Biochemist: The target is a bacterial YjbQ family protein: MSVTEIFDVRTTTRIETIDITSLVRSAIRKSGVDSGLACVFCPHTTAGLTIQENSDPKVKADLVGHLGKVVPHDGGYVSAEANSDAHIKSSIIGASMTLIVDAGKPVLGTWQALYFCEFDGPRSRRVMVRVIAG

The starting minibinder is: QSFREAMNEFLEELIEEAAEAIENSDEDEFEDYMNEFFHRFQDKKEENAKDFDDEEERQEVWQRFENAQNAIYRAYYEKHGLDDR

Computed backbone of the complex, before any changes:
């Protein structure tokens, strides 16, 4: 029987990336699953999840900066909401990530980390992790 | 300066505490410590974010905390012969 772990992720600026890999490691350890899959889910329409390099912060800065150029804050959107750009960025980045679990740990390359991407902060956010054996 | 000094002092405190965790913790205790490290970092970011208007310096300081987190994991695995990366 699998249990969904829920973590609070609190953001402090409108646009922010937060390395949440340690939360995923904690969820996998608590699940007791040695081999399987972990689903990481962002239940928010103005935030998202991505795997990116954790050694050069300019790489993720370029990602966020480029998203802002492609989807500007003031882009003439039809919605009355002031945050249409955040909704679009959330859809582009994606809301879920599946990780391979091996030896009780997420399989990640040496330089990979899982990032929570905030597009409409500051906010109290949640990240959900569910681990299944297989 | 005040923001940079406060965050640097906090980071130094966390690094000193991490040395004990790296040396003395089994894997379960270490993961509990790292989860707590994340939450304490989150709290400190919130506490200090309001009084700072240099976005580049703020980003640099926060990146130093994330780098420290990664370095602590690496040091733990190296010390305990758990090289899985």

All structures and binding outcomes here are computed predictions, untested by experiment.

Binder Glu27, in helix 2, forms a salt bridge with target Lys105. What's the predicted verdict on E27R?

Structural biologist: Indifferent: no real change, so the starting design remains the incumbent. Arg27 hydrogen-bonds to the target's Gly104 backbone and lies against its like-charged Arg29. New contacts elsewhere, including a backbone hydrogen bond from binder Asp83 to target Lys105, may offset the lost bridge.

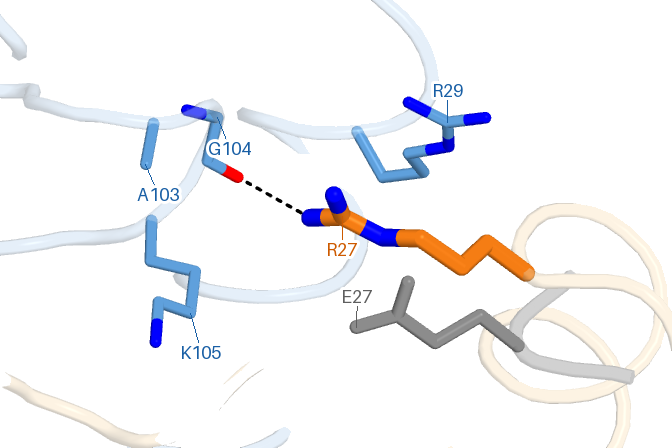
E27R, with the old side chain gray, the new one orange, and target Arg29, Gly104 and Lys105 blue. Only one of the repeated predictions is pictured each time, with dashes for its possible hydrogen bonds; the text counts only contacts that most of the models share.

Biochemist: Binder Phe38, in helix 2, rests against target Ile18, Ile20 and Leu23. Is predicted binding preserved with F38R?

Structural biologist: No, it's greatly reduced, and no reliable binding arrangement emerges. That hydrophobic patch probably cannot accommodate a charge.

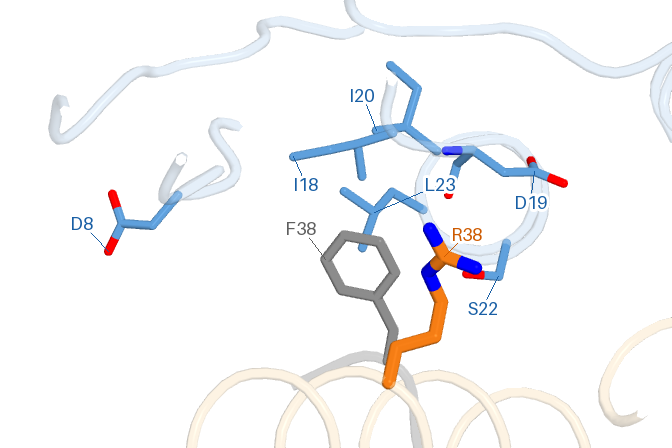
F38R overlaid on the incumbent's pose, with target Ile18, Ile20 and Leu23.

Biochemist: Binder Glu31, in helix 2, contacts target Arg29. Would swapping the incumbent for the E31R candidate improve our hit?

Structural biologist: No, a large predicted setback, with the binder's placement uncertain. Target Arg25 and Arg29 likely repel another arginine.

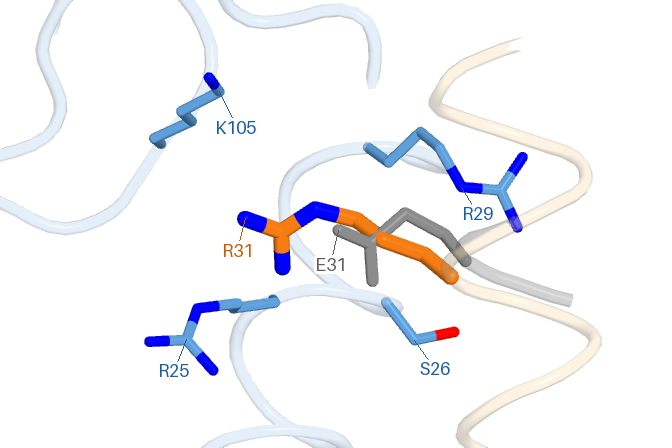
E31R overlaid on the incumbent's pose, with target Arg25 and Arg29.

Biochemist: Binder Glu66, in helix 3, touches target Asp19, hydrogen-bonds to its backbone and pairs with target Lys60. Is E66R a stronger binder in the predictions?

Structural biologist: No, far weaker, with no convincing docking. Reversing the charge plausibly sacrifices both the hydrogen bond and the salt bridge.

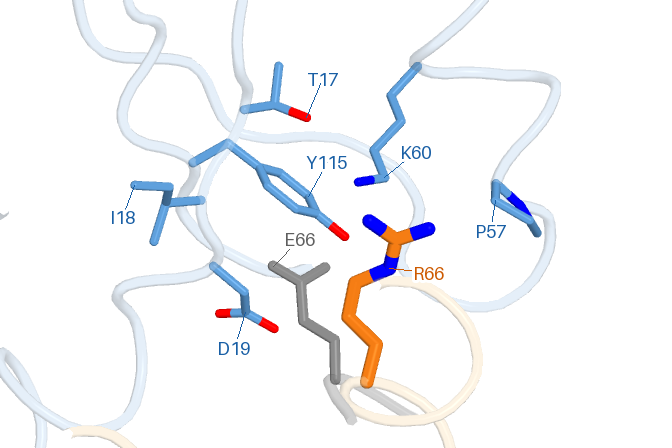
E66R overlaid on the incumbent's pose, with target Asp19 and Lys60.

Biochemist: Binder Gln69, in helix 3, only grazes target Asp19 and Ser22. What's the verdict on Q69R?

Structural biologist: Unfavorable: weaker predicted binding and an uncertain placement. Such faint original contacts don't explain the loss.

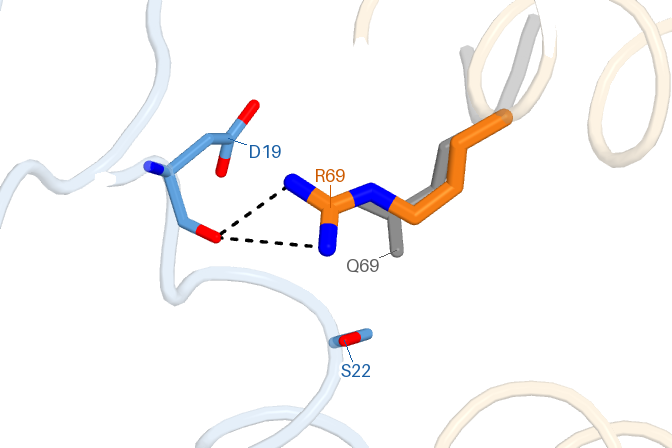
Q69R beside target Asp19 and Ser22.

Biochemist: F38V puts a small branched side chain where binder Phe38 meets target Ile18, Ile20 and Leu23. Is modelled binding preserved?

Structural biologist: No, it falls sharply, leaving no dependable pose. Valine is hydrophobic but probably too short to cover the patch.

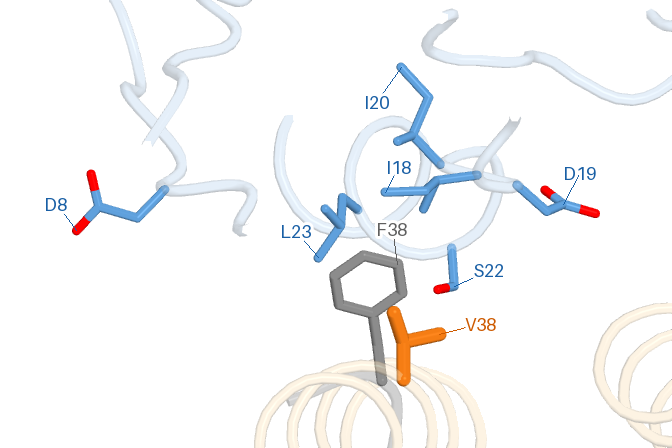
F38V with target Ile18, Ile20 and Leu23.

Biochemist: Would F38L, placing leucine against those same residues, improve on the incumbent?

Structural biologist: No, another large predicted setback without a clear docking. This suggests that the flat ring matters as well as hydrophobicity.

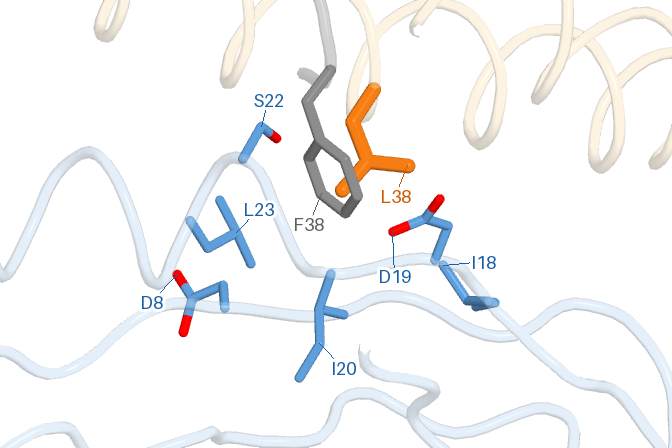
F38L with target Ile18, Ile20 and Leu23.

Biochemist: Binder Trp62, in helix 3, makes no consistent target contact. Is W62Q expected to bind more strongly?

Structural biologist: Yes, far more strongly, and it becomes the incumbent. Gln62 just brushes target Glu16, Thr17 and Ile18, while binder Arg58 gains a hydrogen bond to the target's Thr12 backbone. Removing the bulky indole may let the helix settle better.

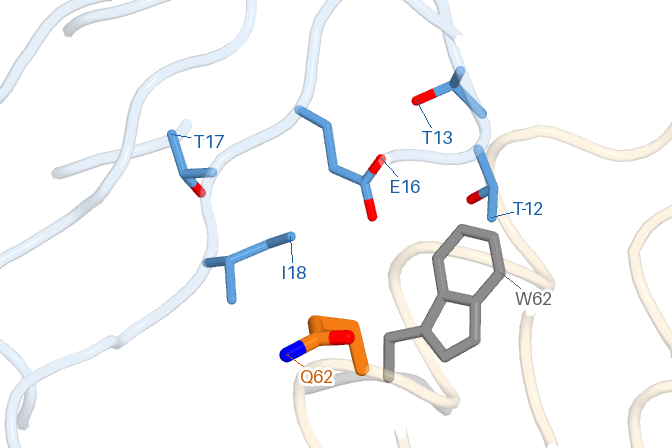
W62Q with target Thr12, Glu16, Thr17 and Ile18.

Biochemist: Binder Asp43, in helix 2, forms a salt bridge with target Arg10. What's the verdict on D43E?

Structural biologist: Unfavorable: much weaker computed binding. The bridge survives, but binder Gln42 loses its packing against target Val9 and its hydrogen bonds to the target backbone at Asp8 and Arg10. The extra methylene may disturb that neighboring fit.

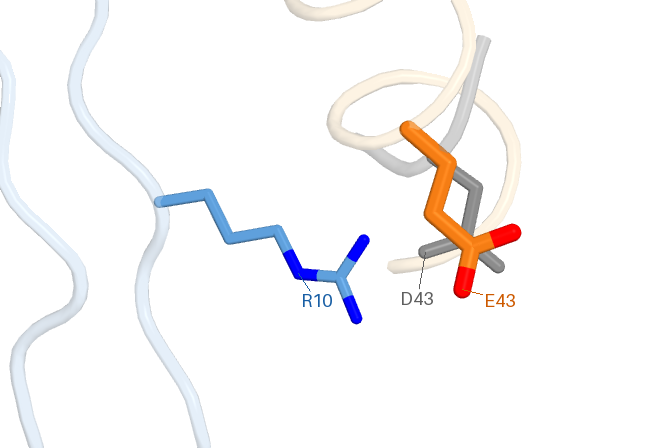
D43E beside target Arg10.

Biochemist: Binder Glu31 now lies against target Arg25 and Arg29, and binder Ala49, in a loop, against target Thr12. Is predicted binding preserved with E31K plus A49E?

Structural biologist: No, it's greatly reduced, and the complex is poorly defined. Lysine facing arginines could repel, but neither substitution is tested alone.

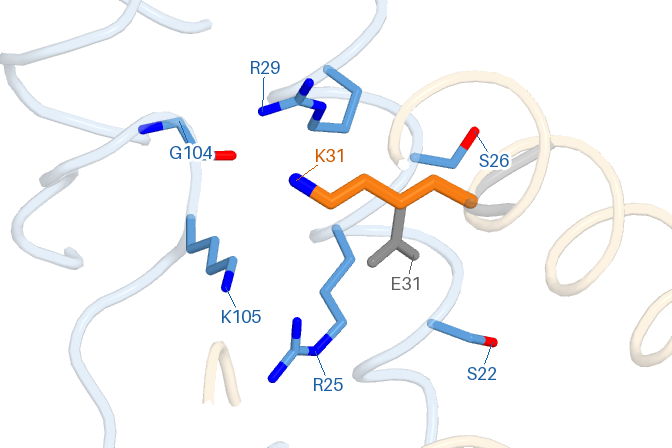
E31K overlaid on the incumbent's pose, with target Arg25 and Arg29.

Biochemist: F38Y adds a hydroxyl to the binder ring covering target Ile18, Ile20 and Leu23. Would adopting it improve our hit?

Structural biologist: No, a large predicted setback, with no trustworthy placement. The hydroxyl may crowd the patch or be costly to bury.

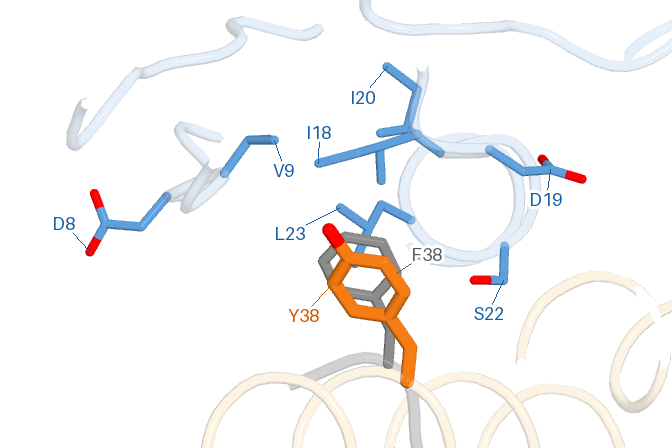
F38Y with target Ile18, Ile20 and Leu23.

Biochemist: Binder Asp83, in a loop, hydrogen-bonds through its backbone to target Lys105. Is D83E a stronger binder as modelled?

Structural biologist: No, equivalent, so the incumbent stays. Glu83 only skims that lysine, suggesting the hydrogen bond contributes little.

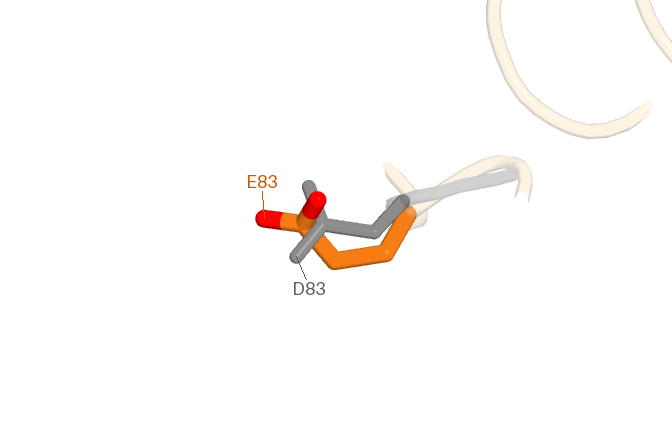
D83E, with no target residue near enough to draw.

Biochemist: Binder Asn35, in helix 2, touches target Ser26, and binder Phe38 covers the hydrophobic patch. What's the verdict on N35V plus F38Y?

Structural biologist: Unfavorable: much weaker predicted binding. Val35 meets target Leu23, while Tyr38 keeps target Ile18 and Leu23 but loses Ile20. Binder Gln42 again loses target Val9 and both backbone hydrogen bonds. Tyrosine is the likely liability, given its effect alone.

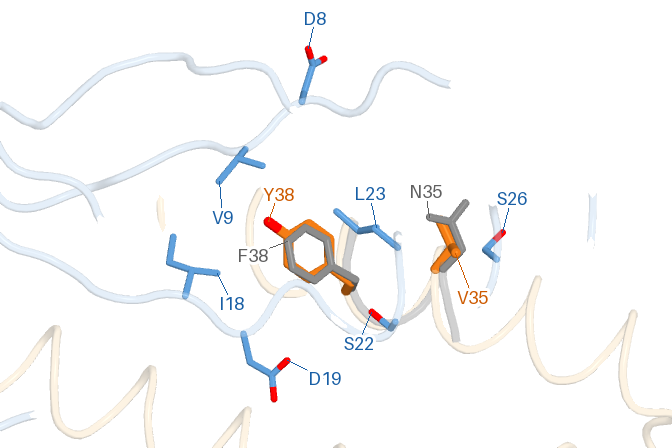
N35V and F38Y with target Ile18, Leu23 and Ser26.

Biochemist: Binder His39, in helix 2, leans on target Leu23. Is predicted binding preserved with H39F?

Structural biologist: Preserved and improved, so this candidate, which also carries W62Q, becomes the incumbent. Phe39 contacts target Phe7 as well as Leu23, plausibly extending the hydrophobic cluster beside binder Phe38.

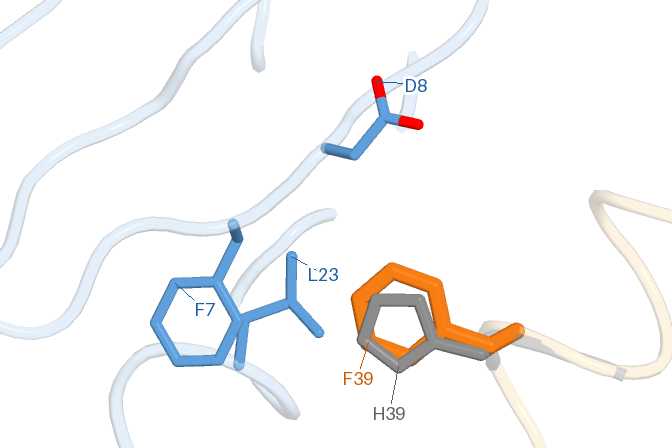
H39F with target Phe7 and Leu23.

Biochemist: Binder Glu31 touches target Arg25 and Arg29, now with a salt bridge to the former. Would switching to E31Y improve our hit?

Structural biologist: No, a large predicted setback. Tyr31 touches both arginines but cannot form the bridge, and binder Glu27 loses its own to target Lys105. As with the earlier substitutions here, removing the negative charge seems costly.

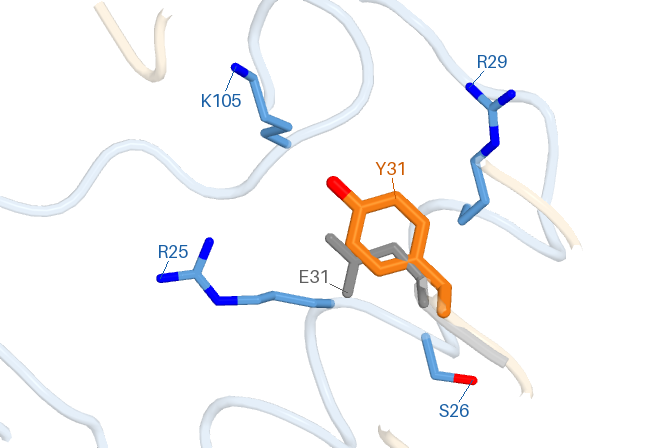
E31Y with target Arg25, Arg29 and Lys105.

Biochemist: Binder Glu46, in helix 2, lies along target Arg10 and pairs with its charge. Is E46D predicted to bind more strongly?

Structural biologist: No, about equally, and the incumbent stands. Asp46 keeps both interactions, so the shorter reach appears sufficient.

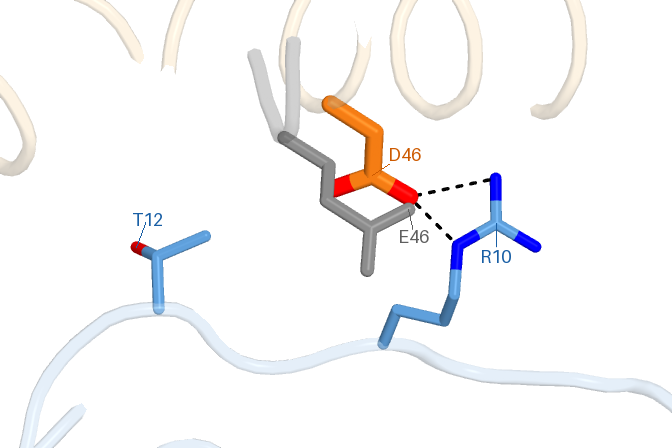
E46D with target Arg10 and Thr12.

Biochemist: Binder Asp43 pairs with target Arg10, while binder Lys45, on the same helix, pairs with target Glu16 and touches target Thr12. What's the verdict on D43N plus K45Y?

Structural biologist: Unfavorable: far weaker computed binding, with no settled arrangement. Losing two salt bridges or adding a bulky ring could be responsible, but the effects can't be separated.

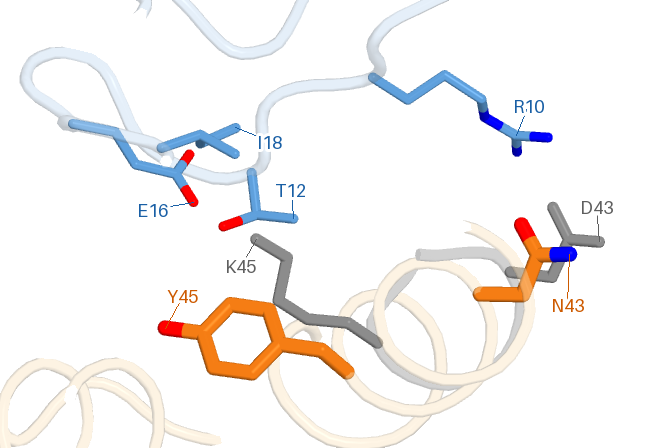
D43N and K45Y with target Arg10, Thr12 and Glu16.

Biochemist: Binder Asp32, in helix 2, hardly reaches target Lys30, and binder Glu46 still pairs with target Arg10. Is predicted binding preserved with D32N plus E46V?

Structural biologist: Preserved and improved, making this the incumbent. Asn32 remains at the margin, and Val46 sits against target Arg10, which loses its bridges to binder positions 43 and 46. Nonpolar contact along the arginine may compensate, though neither substitution can be credited alone.

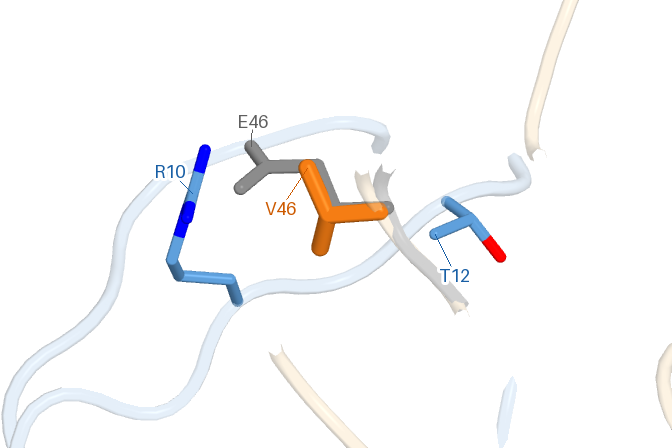
E46V with target Arg10 and Thr12.

Biochemist: Which design comes out best overall?

Structural biologist: That one, carrying D32N, H39F, E46V and W62Q. It has a confidently modelled interface and is predicted to bind far better than the start: QSFREAMNEFLEELIEEAAEAIENSDEDEFENYMNEFFFRFQDKKVENAKDFDDEEERQEVQQRFENAQNAIYRAYYEKHGLDDR

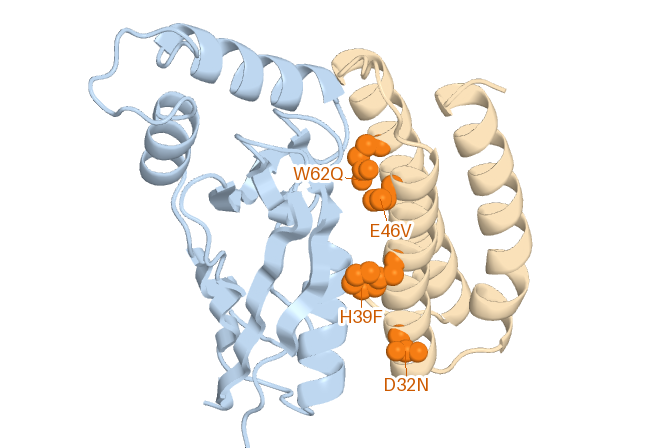
The whole final complex, with the target pale blue, the binder pale orange and the substituted side chains as orange spheres.

Biochemist: What does this target want from a binder?

Structural biologist: The predictions favor phenylalanines at binder positions 38 and 39, covering target Phe7, Ile18, Ile20 and Leu23. Around them, they favor binder Glu31 facing target Arg25 and Arg29, and binder Gln42 and Glu66 hydrogen-bonding to the target backbone. Binder Lys45 retains its pairing with target Glu16. Glutamine suits binder position 62 much better than tryptophan, and position 46 accepts either acid or, at least alongside D32N, valine.

They disfavor replacing binder Phe38, even with leucine or tyrosine, removing the acid at 31, putting arginine at 66 or 69, and lengthening binder Asp43 to glutamate.